The starting design is a nanobody directed at an anti-anti-sigma regulatory factor from Sphaerisporangium. Nothing here is measured in a lab: both the structures and the effect of each change are computed.

Target sequence: MTSMVVSSRFVVIGLRGHLGPSTYSALKERLAWALALMLPPRIIVDVSELASARTEGVTVLRNGTDHARAAGGLLLVCGNAAVLGSAEEGGPLDVRSTMGEAIREIALHGGDQGSGQPSG

Starting nanobody: QVQLVESGGGLVQAGGSLRLSCGASGTIPSPTVRGWYRQASGKQRELVASINLKDEREYADSVKGRFTISRDNAKNTVYLQMNSLKPEDTAVYYCKALQFSDTNFHFYWGQGTQVTVSS

Co-folded model of the target and the binder:
């Protein structure tokens, strides 16, 4: 089951149950919509209630992550990402342990404080 | 390969209306999401309106009630009806298409069309 909550600063997509052939279409549609709702995209995928995921579903999430980055934004996965398999820090998914951590990361990337200068 | 082409931009007085169109060169499958974005001079590009295959629509707060997005699948075209135009709507308007295929996303941008609203 896939849910979606939109705010002015980010979009949250919640995944529950099993990510498999019967649910890929819903996930794809919600990700495509989320990628379009704000520029740059700021998306959190919450997998805390996800029981299992097939490889093809994880690939959809990875490709969504790549597209968000290409558009100058980000897509973060939060919750128990172990269900997704190899959710390593250096992998294609951006994983945070909690929703709060994901929201803080989005706020820094979203530039609410301006970009801050890098100070070289 | 696929290029989006915007048309219908131009100069208009405040309070006036314009209708933007976005077509595609060549044949593409129906995009999953179509949208209009704008960039005013010195500002970042922002969402104006988007529509998906289920006819869900989203608008920037600044244009709600004045702008309407629509699509014609037979012509593979998306439109933006812009009413009650204000000088603040002056910008280059871009269309974007997001195509979903298997596990991958493809996106396409148009070249943009200038809209200038004079007071």
């Amino acid at each position: 089951m896939t849910s979606m909550v939109v705010s002015s600063r980010f979009v949250v997509i919640g995944l529950r149950g099993h990510l498999g052939p019967s649910t890929y279409s819903a996930l794809k549609e919600r990700l495509a919509w989320a990628l379009a709702l704000m520029l740059p995209p700021r998306i959190i995928v919450d997998v805390s209630e996800l029981a299992s995921a097939r490889t093809e579903g994880v690939t959809v999430l990875r490709n969504g992550t790549d597209h968000a980055r290409a558009a100058g934004g980000l897509l973060l996965v939060c919750g128990n990402a172990a269900v997704l398999g190899s959710a390593e820090e250096g992998g294609p998914l951006d994983v945070r342990s909690t929703m709060g951590e994901a929201i803080r990361e989005i706020a820094l990337h979203g530039g609410d404080q301006g970009s801050g200068q890098p100070s070289g | 390969q696929v290029q989006l082409v915007e048309s219908g931009g131009g100069l208009v007085q405040a309070g006036g209306s314009l209708r933007l169109s976005c077509g595609a060169s060549g044949t593409i499958p129906s995009p999953t999401v179509r949208g209009w974005y704008r960039q005013a001079s010195g500002k970042q590009r922002e969402l104006v309106a988007s529509i998906n295959l289920k006819d869900e629509r989203e608008y920037a707060d600044s244009v709600k009630g004045r702008f309407t997005i629509s699509r014609d699948n037979a012509k593979n075209t998306v439109y933006l009806q812009m009413n009650s135009l204000k000088p603040e709507d002056t910008a280059v308007y871009y269309c974007k298409a997001l195509q979903f295929s298997d596990t991958n996303f493809h996106f396409y941008w148009g070249q943009g069309t200038q809209v200038t609203v004079s007071s």

Residues are numbered sequentially along each chain, not by an antibody scheme. The nanobody sits across two helical stretches of the target, K28 to L37 and E56 to H67. Its CDR1 and CDR2 meet the first, around target W33, while CDR3 reaches across both. Framework residues Y37, R45 and W109 of the binder rest against target L39 in a neighbouring loop. Each variant is built on the best design so far, called the parent, and is compared with it.

The first variant is S50W/F105Y. Binder S50 in CDR2 lies against target W33, while F105 in CDR3 nestles among target L31, A32, L35, N63, G64 and H67 and makes a backbone hydrogen bond to H67. The pair is predicted to make a far looser binder. No reliable pose emerges, so there are no new contacts to read. Both replacements add bulk, and either could crowd the interface.

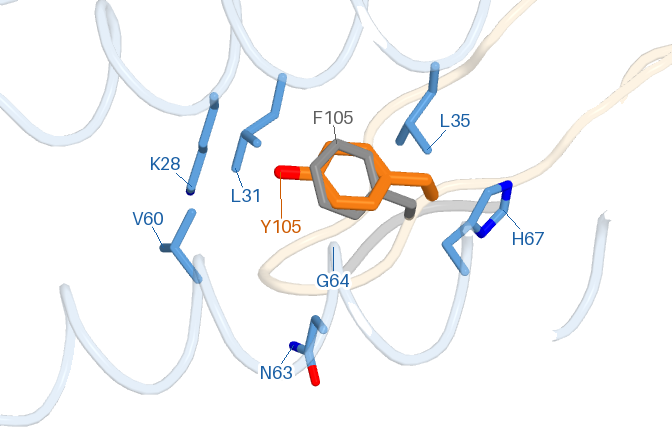
F105Y near target L31, L35, N63 and H67, with the old side chain gray, the new one orange and the target's residues blue. Only one of the repeated predictions is pictured each time, with dashes for its possible hydrogen bonds; the text follows the consensus of the predictions, so the two can differ.

N52M/F105W changes CDR2's N52, which touches target W33, and puts a larger ring in F105's place between the helices. The computed result is much worse than the parent. Again the complex cannot be placed with confidence. Tryptophan may be too large for the space, though the methionine could also be responsible.

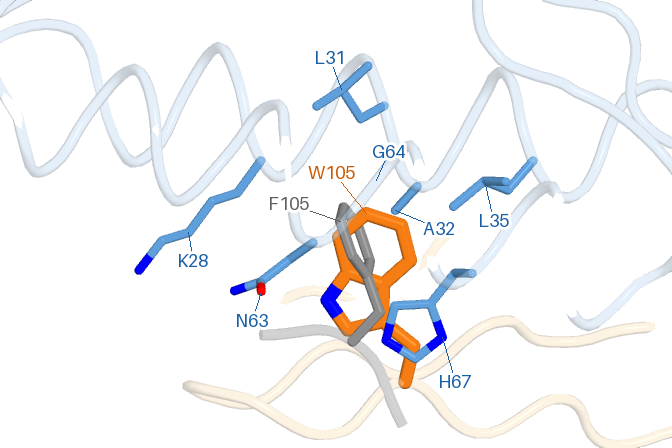
F105W with target L31, A32, L35, G64 and H67.

N104D/F107H alters two CDR3 residues: N104 only grazes target N63 and H67, and F107 leans on H67. In predicted binding, the result is a gain over the parent. D104 now rests against target N63, and both D104 and H107 hydrogen-bond to target H67. That histidine seems to welcome polar partners, although the two contributions cannot be separated. This variant becomes the parent.

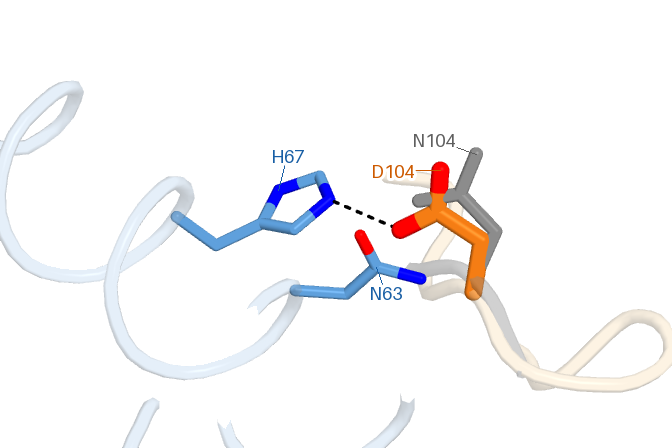
N104D beside target N63 and H67.

F105K on its own swaps the ring lying against target L31, A32 and L35 for a flexible, charged chain. By the model's reckoning, this is a far weaker binder. K105 touches only target H67, the pose shifts, and binder T103 loses its hold on target T59, V60 and N63. This single replacement suggests that the phenylalanine anchors the surrounding loop, filling a largely nonpolar pocket that suits a charge poorly.

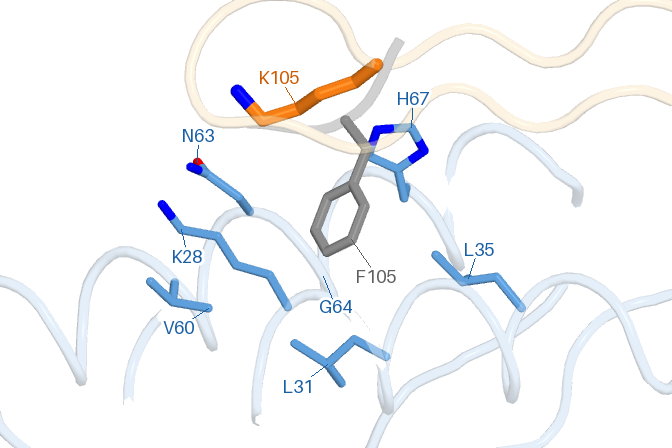
F105K with target L31, L35, V60, N63 and H67.

V33R/F105R places arginine at the same site and at CDR1's V33, which contacts target A32, W33 and A36. With these in place, the binder is expected to bind much less well. The model finds no convincing pose. Each replacement brings a long, charged side chain to a hydrophobic surface, so either may be costly.

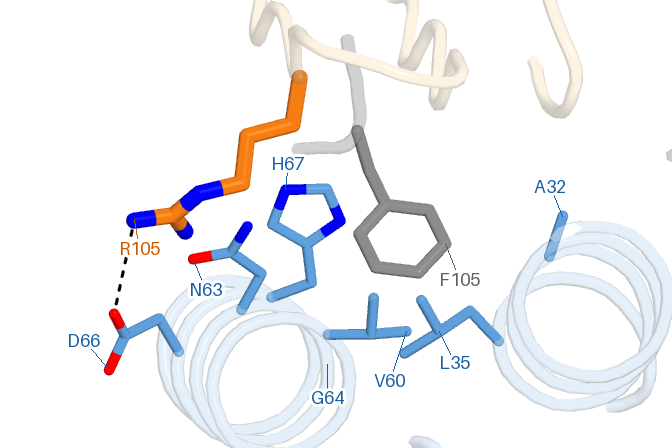
F105R among target A32, L35, N63, D66 and H67.

S50H/F105Y puts a histidine where the binder's serine meets target W33, and adds a hydroxyl to the ring between the helices. The prediction is a far looser binder, with no dependable pose. A smaller ring at binder position 50 does not rescue the combination, which casts suspicion on the tyrosine without isolating it.

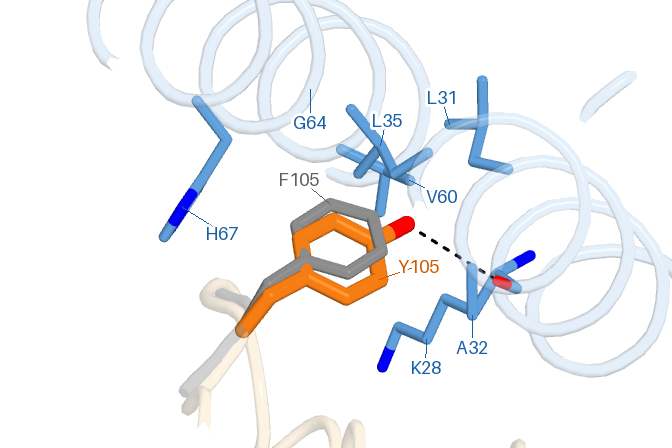
F105Y with target K28, L31, L35, V60 and H67.

D102M replaces a CDR3 aspartate whose contact with target K28 is a backbone hydrogen bond. Against the parent, the computed outcome is worse. M102 keeps that bond, but binder N52 loses a hydrogen bond it makes to target E29 in the parent. A negative charge near the target's lysine may be useful even without a direct salt bridge. The parent stays.

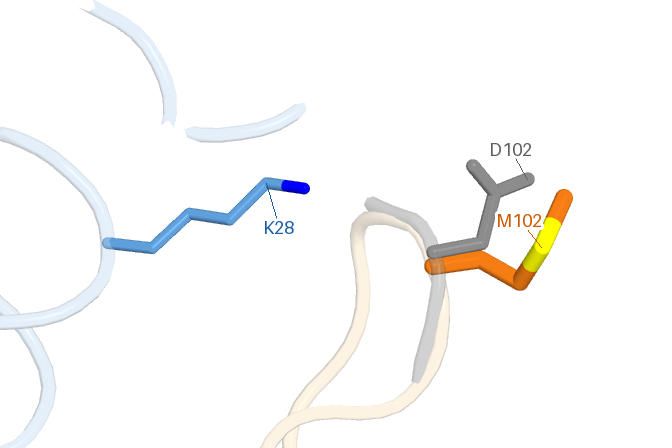
D102M next to target K28.

T32N/E58K changes CDR1's T32, which touches target E29 and A32, and reverses the charge of CDR2's E58, which lies along target W33 and L37. Modelled binding shows a gain over the parent. N32 merely brushes target A32, while K58 keeps both of the glutamate's contacts. The contacts do not explain the gain, and neither replacement can claim it alone. Both are carried forward.

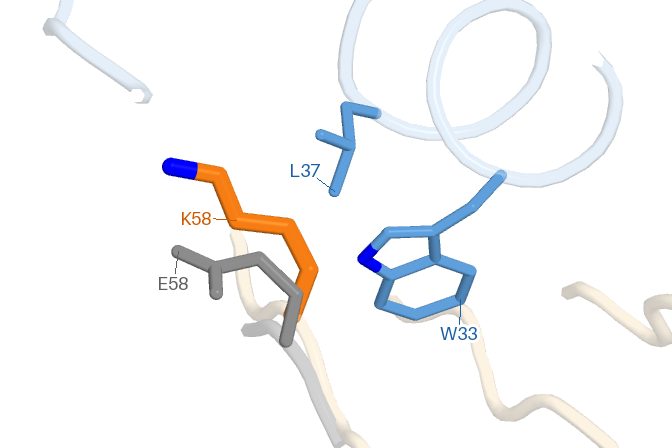
E58K against target W33 and L37.

N52G removes the binder side chain that, in this parent, hydrogen-bonds to target E29 and lies against W33. The model rates the variant a far weaker binder. G52 hardly reaches the tryptophan. Binder L53 picks up a contact with target E29, but binder V33 and S50 both lose their contacts with target A36. The asparagine probably helps seat CDR2, a job that glycine, flexible and without a side chain, does poorly.

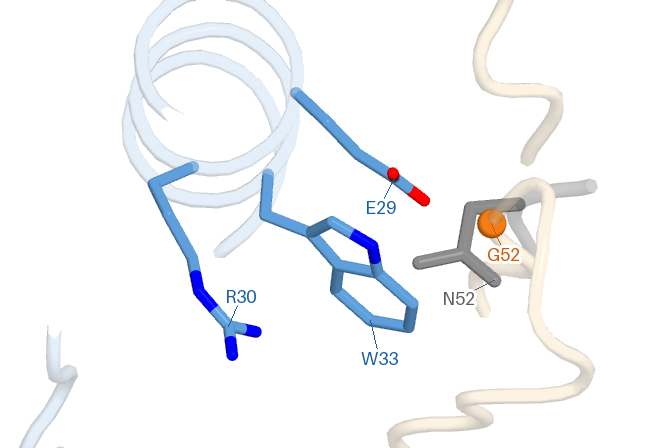
N52G near target E29, R30 and W33.

F100Q/F105L replaces two CDR3 rings, F100 against target K28 and F105 in the pocket between the helices. Predicted binding falls sharply. Q100 only skims target K28 and A32, and L105 retains just H67. The pose shifts, pulling binder T103 off target T59 and V60 and binder R45 off target L39. The resemblance to F105K suggests that hydrophobicity alone is not enough at position 105, though the glutamine may contribute.

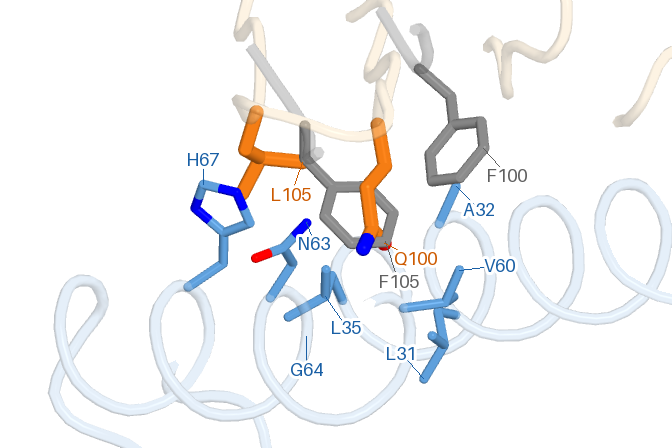
F105L and F100Q with target L31, A32, L35, V60 and H67.

F100A, by itself, trims the ring beside target K28 down to a methyl group. This is predicted to make a tighter binder. A100 still touches the lysine, and binder P31 gains a contact with target E29, while binder H107 loses its packing against target H67 but keeps the hydrogen bond. The ring is evidently dispensable, and removing it may let the loops settle more comfortably on the helix. F100A joins the parent.

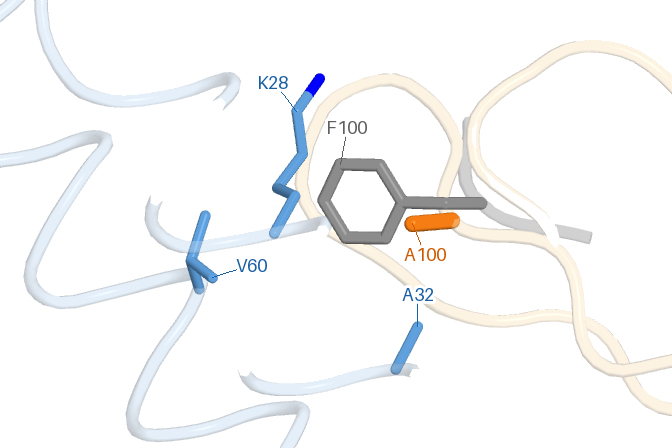
F100A with target K28, A32 and V60.

K58N/A100G shortens two binder side chains, the lysine along target W33 and L37 and the alanine at target K28. The computed result is far worse, and no trustworthy pose is found. Asparagine may be too short to cover the hydrophobic patch, or glycine may make CDR3 too flexible; this pair cannot tell us which.

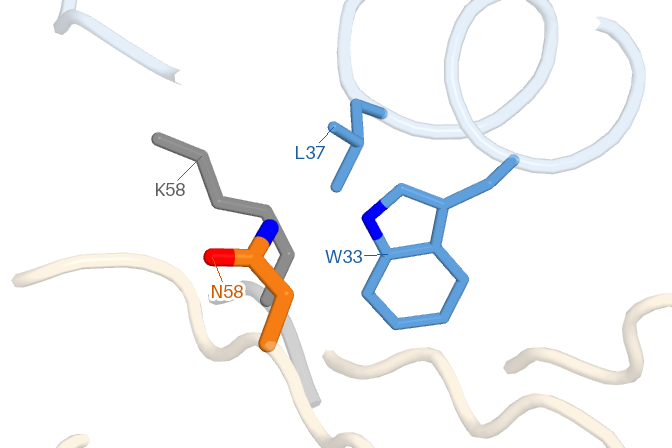
K58N beside target W33 and L37.

E56Q/L98R neutralizes binder E56, which forms a salt bridge with target R30, touches W33 and sits near the like-charged E29. It also replaces CDR3's L98, which rests on target A32 and L35. For predicted binding, the result is a large loss, with no well-defined pose. Giving up the salt bridge and pushing a charge into a nonpolar contact are both plausible causes.

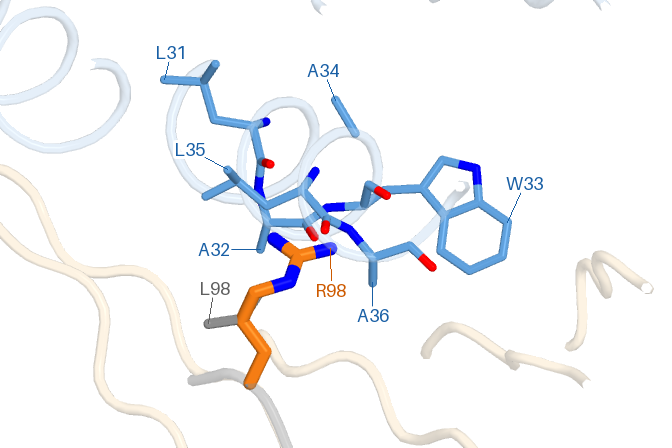
L98R, overlaid on the parent's pose, near target A32, W33, L35 and A36.

N52M now appears alone, lengthening the CDR2 residue that touches target W33. By the model's reckoning, it binds far more weakly than the parent. M52 contacts target E29 and W33, and binder Y37 and L98 gain contacts with target A36. However, binder K54 loses its salt bridge to target E29, and binder S50 loses both its contact with W33 and its hydrogen bond to the backbone of A36. Taken with glycine, this suggests that position 52 needs a compact, polar side chain to keep its neighbours in place.

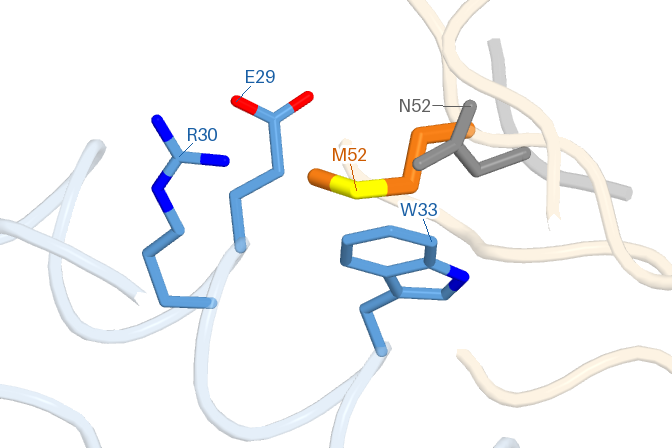
N52M with target E29, R30 and W33.

N52T/L98I makes two conservative replacements, at the binder's asparagine on target W33 and its leucine on target A32 and L35. The binder is expected to bind about as well as before. T52 keeps the tryptophan contact, and I98 keeps the leucine's partners and adds target A36. Elsewhere, gains and losses appear to balance: binder Y37 gains a hydrogen bond to the backbone of target A36, for example, while binder V33 loses touch with that residue. Similar size and character seem tolerated, but the parent is retained.

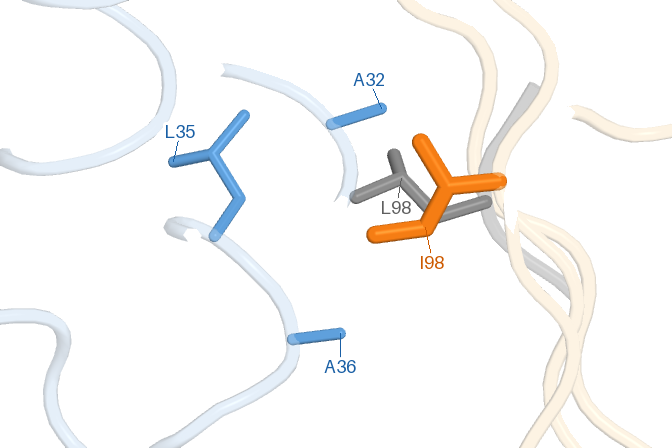
L98I against target A32, L35 and A36.

S101G/F105Y changes CDR3's S101, which scarcely touches target K28, along with F105, whose pocket in this parent also includes target V60. The prediction is a much looser binder. G101 remains marginal. Y105 keeps target A32, L35 and H67 but loses L31, V60, N63 and G64. Binder D102 trades its backbone hydrogen bond to target K28 for a salt bridge, and binder T103 leaves target E56 and T59. Tyrosine is never tested alone, but all three variants carrying it fare badly, consistent with a pocket that cannot accommodate the hydroxyl.

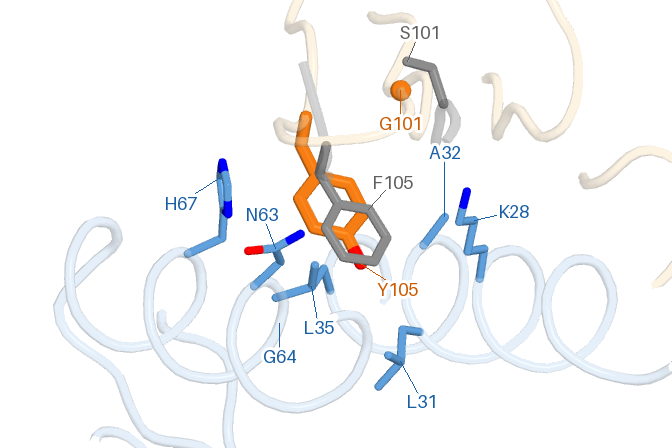
F105Y and S101G with target K28, L31, L35, N63 and H67.

K58Y/T103L replaces the binder's lysine on target W33 and L37, and its CDR3 threonine, which touches target E56, T59 and V60 and makes a backbone hydrogen bond to N63. The computed outcome is worse than the parent. Both new residues keep the same partners, so the contacts leave the loss unexplained.

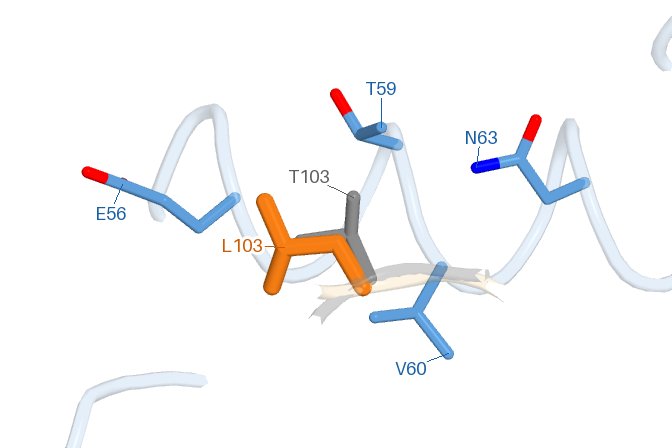
T103L among target E56, T59, V60 and N63.

S50D/D104E charges binder S50, which touches target W33 and hydrogen-bonds to the backbone of A36. It also lengthens binder D104, which rests on target N63 and hydrogen-bonds to H67. Predicted binding shows a large loss, and the model settles on no reliable pose. A carboxylate may be unwelcome in the close quarters beside the tryptophan, or glutamate may overshoot the histidine.

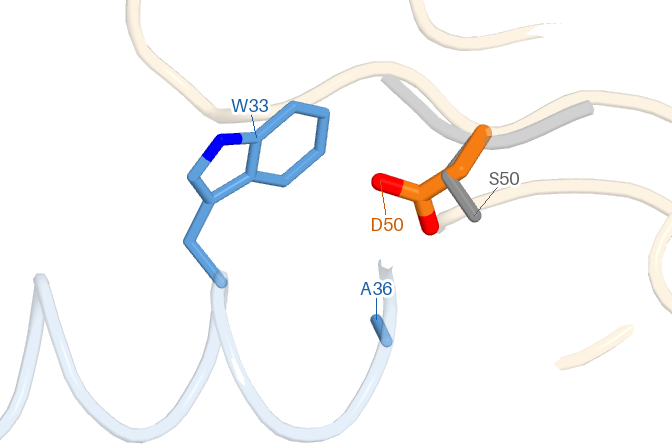
S50D, overlaid on the parent's pose, beside target W33 and A36.

The best design overall is the parent established by F100A, carrying T32N/E58K/F100A/N104D/F107H. It is predicted to bind far better than the starting nanobody, with a confidently modelled interface.

Final nanobody: QVQLVESGGGLVQAGGSLRLSCGASGTIPSPNVRGWYRQASGKQRELVASINLKDERKYADSVKGRFTISRDNAKNTVYLQMNSLKPEDTAVYYCKALQASDTDFHHYWGQGTQVTVSS

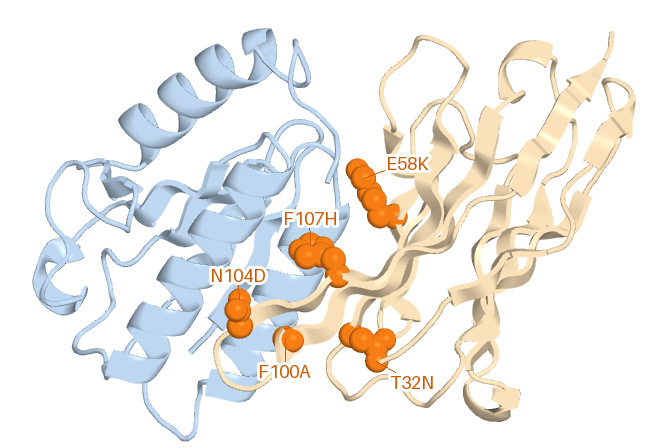
The whole final complex, with the target pale blue, the binder pale orange and the side chains that differ from the start as orange spheres.

For this target, the predictions favor a phenylalanine at binder position 105, seated between the helices against target L31, A32, L35, V60, G64 and H67. Every variant that changes it fares far worse, although only lysine is tested alone. Around it, they favor polar partners for target H67, supplied together by binder D104 and H107, along with the aspartate at 102 and an alanine in place of the ring at 100, both beside target K28. Binder T103 holds the second helix in the best design.

On the first helix, the favored arrangement covers target A32, W33, L35, A36 and L37 with aliphatic residues at binder positions 33 and 98, a small serine at 50, a compact polar residue at 52 and the long chain of K58. Binder K54 and E56 pair with target E29 and R30, and the framework rests on target L39. The predictions argue against glycine or methionine at binder position 52 and, on the weaker evidence of paired replacements, against bulk or charge at 50 and arginine at 33 or 98.